Scientist: What surface does this minibinder cover on its target, the ribosomal protein S18 acetylase RimI from Thalassospira?

Colleague: It lies along a strand near the target's N-terminus, continues over the following loop and helix, and reaches neighbouring helices. The structures and binding effects here may be plausible, but all are computed and none is measured.

Scientist: The target sequence is MTSSPVPYEIRTAVPDDLPRLIDLIADHADFERQTVNRAHLAENLPRYLFGADARLSVMVAGRGGELVGYGAASIEFSTWKAACFLHLDCLYLAPQSRGAGLGARMLAAFENLARQQNLGWMEWQTPDWNIDAARFYERNGARALPKLRFAKTLSHIPSR

The starting binder is MVRIRRQEVGGRLYVVLEVRADDSGFIMNFVVELPDDEAVARFMDFLAAKDPERFEDLSYEEARRLFRRLVREFIRRVEEER

Computed backbone of the complex, before any changes:
Amino acid sequence: MTSSPVPYEIRTAVPDDLPRLIDLIADHADFERQTVNRAHLAENLPRYLFGADARLSVMVAGRGGELVGYGAASIEFSTWKAACFLHLDCLYLAPQSRGAGLGARMLAAFENLARQQNLGWMEWQTPDWNIDAARFYERNGARALPKLRFAKTLSHIPSR
Amino acid sequence: MVRIRRQEVGGRLYVVLEVRADDSGFIMNFVVELPDDEAVARFMDFLAAKDPERFEDLSYEEARRLFRRLVREFIRRVEEER
């Protein structure tokens, strides 16, 4: 019989989170069969979280100093609605932290953040093969909107 | 509960204002990067003199705007000393 653990805490990120947050980002990318450049993240991510160029709101989930999940969001604009909305770029929980409702709590924290900023809706994406995530999102009131995502590499922009 | 802390990661120095509101259960953290320990110490003293406990009574958006305003005020004062 295991003892009851301390409840998970959800909070906005702080700089001390960066090493573990980069690990979680790498685990998240690996889950989606992608890779990330950890050195690039360590060098560049801090200014977009905490600097004058901050563009992301990051929340972390953890207990006892151990982070087990993160979410990252930005404010984007919809031309058709002439209004801003919250774009949830990432939401990831480590496998050992799943099945305890923490995902719904993280989503609710971003919903609350959006409401406090007077944003009327949220949008995000999940890979089409991730059926479990899609079911989770629908259970939490989201509706899937099928579209193709296109990307084009721009090979002539120098690193600056 | 409000706490002002120094953090250092990857050679960069930060001040963190941690705010735990009594009724939300959500912990808000406001962060600024500063160039050296003198600036860190000065900013921590600056924040402590600005009644930081008032952050406990603010919504996230109100607290965010206040923090940004205080950071700009601090930077302006430092620049005027040059």

How is it held in place?

Colleague: The binder's third strand forms backbone hydrogen bonds to target Thr12 through Ile27 and Asn29. Binder Gln7, Val9, Tyr14, Val16 and Val31 gather around target Val14 and Pro15, while binder Arg20, Phe26 and Tyr60 extend the interface. Each candidate is compared with the incumbent, the best design so far.

Scientist: What does Asp22Ser do in the binder?

Colleague: Predicted binding is improved, and the substitution is carried forward. Neither residue at this loop position touches the target steadily, so contacts don't explain the gain. Removing a negative charge might help indirectly.

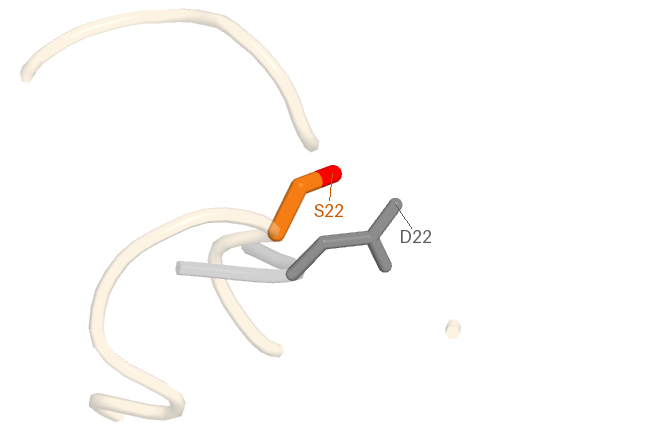
Asp22Ser, with no target residue near enough to draw; close-ups show the old side chain in gray, the new in orange and target residues in blue. Throughout, dashed lines are the polar contacts of just the one model drawn; a bond that most other predictions lack is treated as absent in the text.

Scientist: And Val9Glu + Tyr14Val, on the binder's first two strands?

Colleague: The modelled interaction gets far weaker, so the incumbent stays. Val9 sits against target Pro15 and Leu18, and Tyr14 against Pro15 and Phe50; with both replaced, the binder has no reliable placement. A charge and a smaller side chain probably suit this hydrophobic patch poorly, though their effects can't be separated.

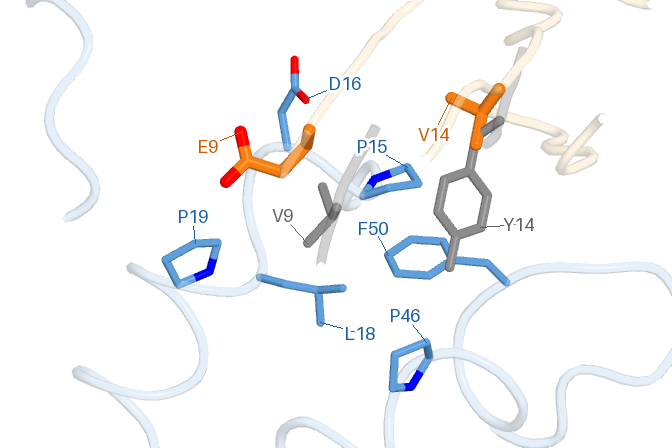
Val9Glu + Tyr14Val, with target Pro15, Leu18 and Phe50 among the residues drawn.

Scientist: How does Ser24Asn fare?

Colleague: Predicted binding is essentially unchanged, and Ser24 stays. Neither loop residue makes a lasting contact. Elsewhere, binder Asn29 gains a hydrogen bond to target Thr12, while binder Val16 and Phe26 lose contact with target Val14 and Ile10, respectively.

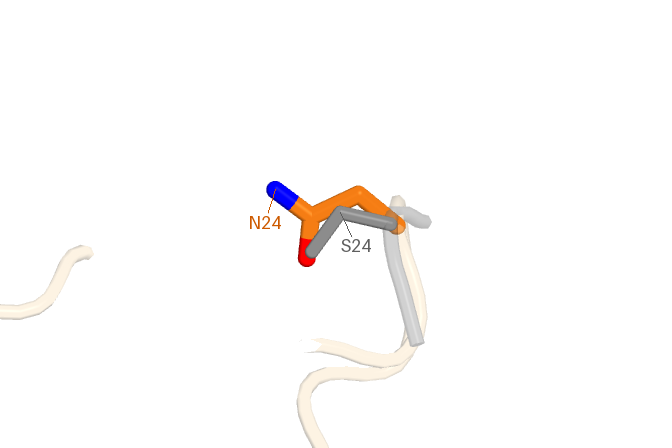
Ser24Asn, with no target residue close enough to draw.

Scientist: What about Ser59Thr + Glu61Val, where the binder's third helix begins?

Colleague: The modelled interaction gets stronger, and both join the incumbent. Thr59, like the serine, only grazes target Gln116. Val61 keeps the glutamate's backbone hydrogen bond to Gln116 and adds packing against Gln116 and Gln117. Binder Arg64 also gains a hydrogen bond to Gln117, and binder Ile27 packs against target Glu9. The helix may sit more snugly, but neither substitution can be credited alone.

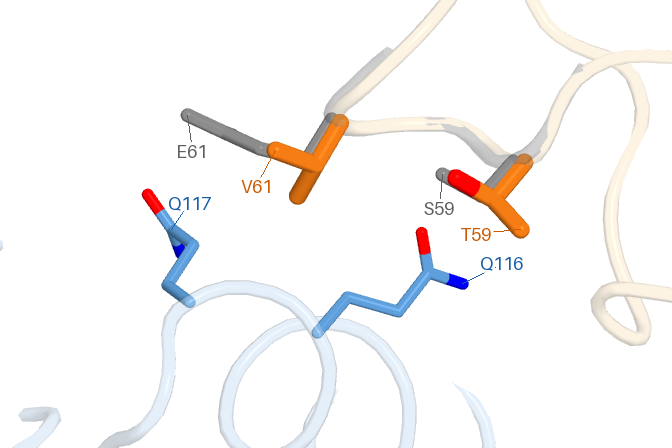
Ser59Thr + Glu61Val beside target Gln116 and Gln117.

Scientist: And Tyr60Phe, between those two?

Colleague: It leaves predicted binding about the same and isn't adopted. Phenylalanine preserves the packing on target Leu113 and the backbone hydrogen bond to Gln116, adding contact with Thr12. Binder Phe26 also picks up target Arg11. The tyrosine hydroxyl appears dispensable.

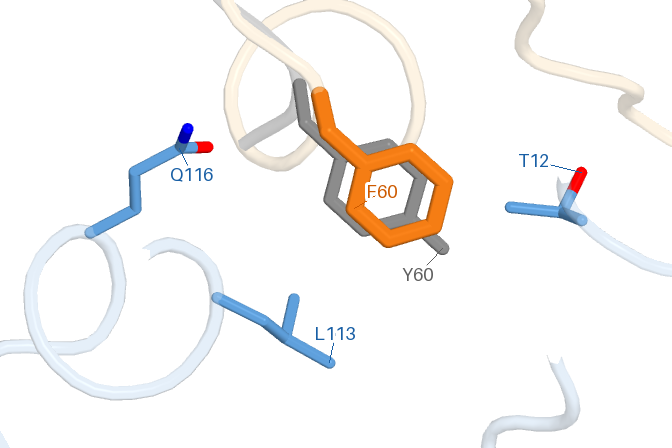
Tyr60Phe with target Thr12, Leu113 and Gln116.

Scientist: What happens with Arg12Met + Tyr14Phe, on the binder's second strand?

Colleague: Predicted binding is reduced, so neither is kept. Arg12 only brushes target Glu43, Pro46 and Arg47, whereas methionine packs against the latter two. Phe14 retains the tyrosine's contacts with Pro15 and Phe50, and binder Asn29 gains a hydrogen bond to Thr12. These contacts don't account for the decline. Losing a positive charge near Glu43 could matter, but the pair leaves that unresolved.

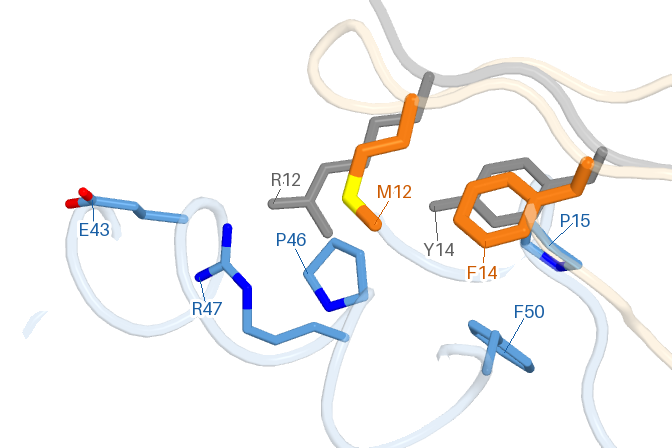
Arg12Met + Tyr14Phe with target Pro15, Glu43, Pro46, Arg47 and Phe50.

Scientist: What does Gly25Pro do in the loop before the binder's third strand?

Colleague: It makes the modelled interaction stronger and becomes part of the incumbent. Glycine scarcely reaches target Ile10 and Asn112, while proline rests against Ala109 and Asn112 on a target helix. Its ring probably supplies a compact nonpolar surface, and may also stiffen the loop in a useful shape.

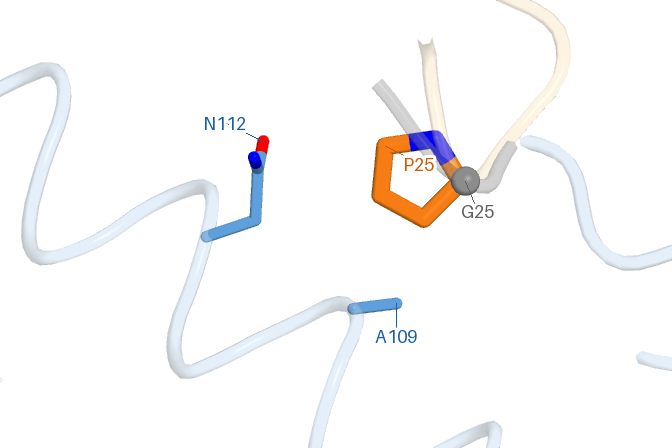
Gly25Pro beside target Ala109 and Asn112.

Scientist: How about Tyr14Trp?

Colleague: There is no real change in predicted binding, so tyrosine remains. In the incumbent it packs against target Pro15, and tryptophan also reaches Pro46 and Phe50. The larger ring seems to fit, but the extra contact brings no evident benefit.

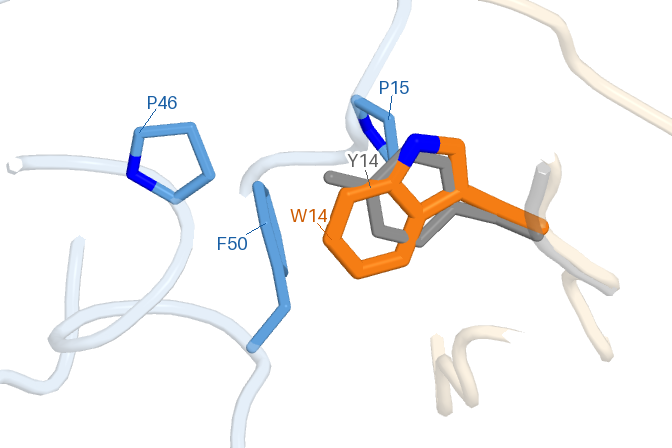
Tyr14Trp with target Pro15, Pro46 and Phe50.

Scientist: And Arg20Trp, on the same binder strand?

Colleague: The modelled interaction gets weaker, and arginine is retained. Arg20 forms a salt bridge with target Glu9, whereas tryptophan finds no stable partner. The likely cost is the lost charge pairing, which a neutral ring can't replace.

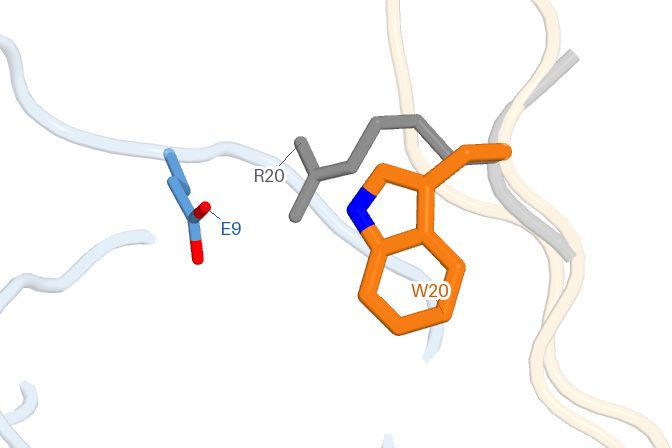
Arg20Trp near target Glu9.

Scientist: What comes of Tyr60Glu?

Colleague: Predicted binding is greatly reduced, and the incumbent stands. The binder shifts, and instead of engaging target Leu113 and Gln116, residue 60 merely skims target Ala52 and Ala54. Binder Val61 and Arg64 lose their hydrogen bonds to Gln116 and Gln117 too. Since phenylalanine is tolerated here, a hydrophobic ring against Leu113 probably anchors the helix in a way a carboxylate cannot.

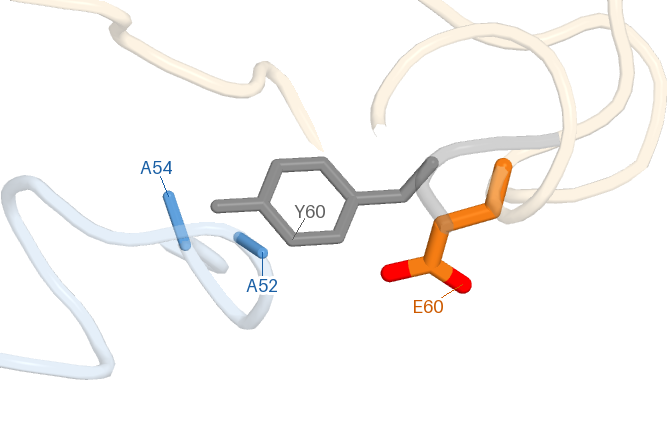
Tyr60Glu with target Ala52 and Ala54, the old binder overlaid on the new pose.

Scientist: And Ala21Ser?

Colleague: Predicted binding holds about level, so alanine stays. Neither side chain at this loop position engages the target consistently. Binder Pro25 loses its contact with target Ala109, at no apparent cost.

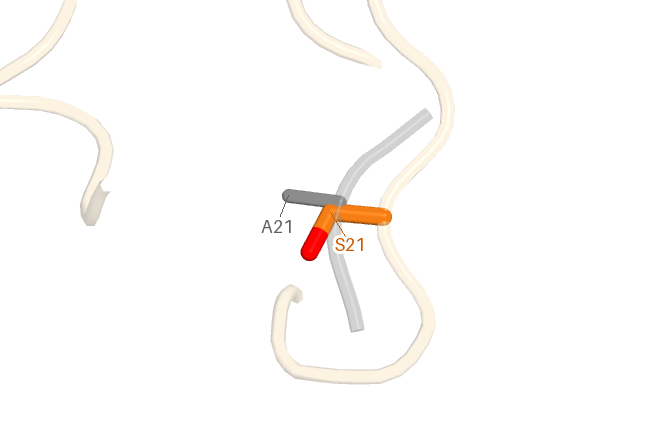
Ala21Ser, with no target residue within drawing range.

Scientist: What does Pro25Arg do?

Colleague: It weakens the modelled interaction, so proline is kept. Arginine gives up the packing on target Ala109 and Asn112 and lies against target Pro7 instead. Proline outperforms both glycine and arginine, which suggests that this spot favors a compact, rigid side chain.

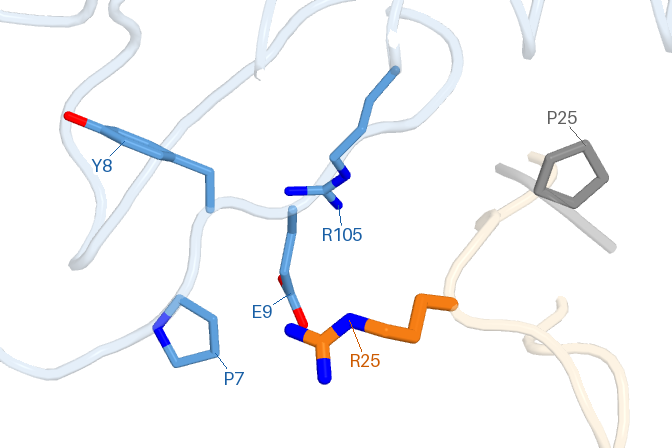
Pro25Arg with target Pro7, Tyr8, Glu9 and Arg105, the old binder overlaid on the new pose.

Scientist: And next door, Phe26Trp?

Colleague: Predicted binding is effectively unchanged, and the substitution is dropped. Both rings pack against target Ile10, Thr12, Met59 and Ala109. Tryptophan adds contact with Leu113 and a hydrogen bond to Asn112, but binder Pro25 loses Ala109 and binder Val61 loses its backbone hydrogen bond to Gln116. The gains and losses may cancel.

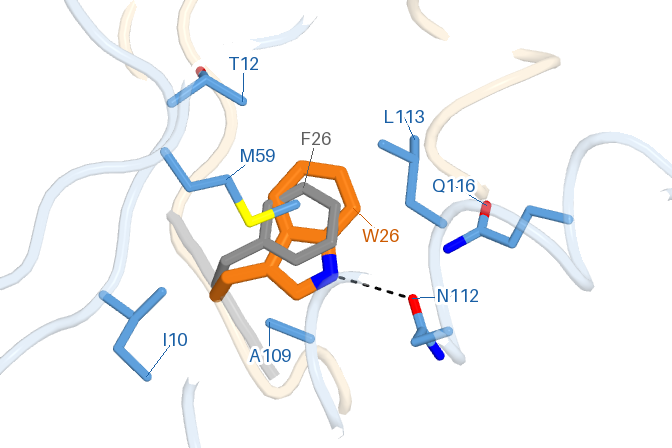
Phe26Trp amid target residues including Ile10, Thr12, Met59, Ala109, Asn112 and Leu113.

Scientist: What about Phe26Tyr?

Colleague: The modelled interaction is about as strong as before, so Phe26 remains. Tyrosine keeps the phenylalanine's contacts and adds packing and a hydrogen bond with target Asn112, while binder Pro25 again loses Ala109. This largely hydrophobic site seems to accept all three aromatics similarly.

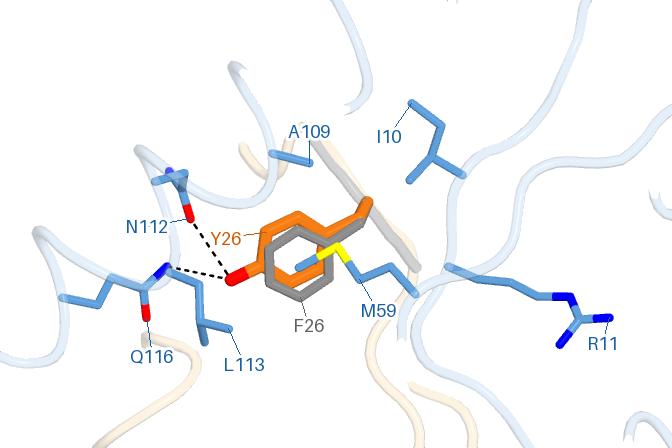
Phe26Tyr amid target residues including Ile10, Met59, Ala109 and Asn112.

Scientist: And Tyr60Phe again, now that the binder has Pro25?

Colleague: Once more, predicted binding hardly moves, and tyrosine stays. Both residues pack against target Leu113 and make the backbone hydrogen bond to Gln116, supporting the inference that the ring matters more than its hydroxyl.

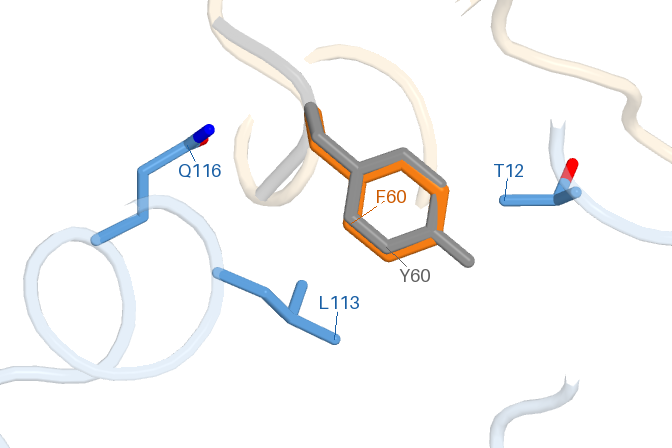
Tyr60Phe with target Thr12, Leu113 and Gln116.

Scientist: Which design is best overall?

Colleague: The one carrying Asp22Ser + Gly25Pro + Ser59Thr + Glu61Val. Its predicted binding is greatly improved over the start, and its interface is modelled with confidence. Its sequence is MVRIRRQEVGGRLYVVLEVRASDSPFIMNFVVELPDDEAVARFMDFLAAKDPERFEDLTYVEARRLFRRLVREFIRRVEEER

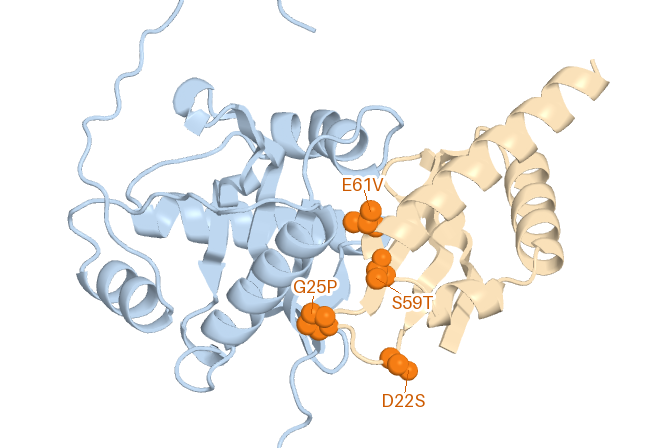
The final complex, with the target pale blue, the binder pale orange and side chains that differ from the start as orange spheres.

Scientist: So what does this target want from a binder?

Colleague: The predictions favor a strand paired with target Ile10 and Thr12, through binder Ile27 and Asn29, with hydrophobic packing on both sides. On one side, binder Val9, Val16, Val31 and an aromatic at 14 cover target Val14, Pro15, Leu18 and Phe50, while binder Gln7 hydrogen-bonds to target Asp16. On the other, they favor proline at binder position 25 against target Ala109, an aromatic at 26 against Ile10 and Met59, and tyrosine or phenylalanine at 60 against Leu113. Binder Arg20 supplies a positive partner for target Glu9. Binder Thr59 with Val61 suits the area around target Gln116, and Ser22 is preferred to aspartate for reasons that remain unclear.

They disfavor glutamate at binder position 60, arginine at 25, tryptophan at 20, and the pairs Val9Glu + Tyr14Val and Arg12Met + Tyr14Phe. Larger rings at 14 or 26 add contacts without improving predicted binding.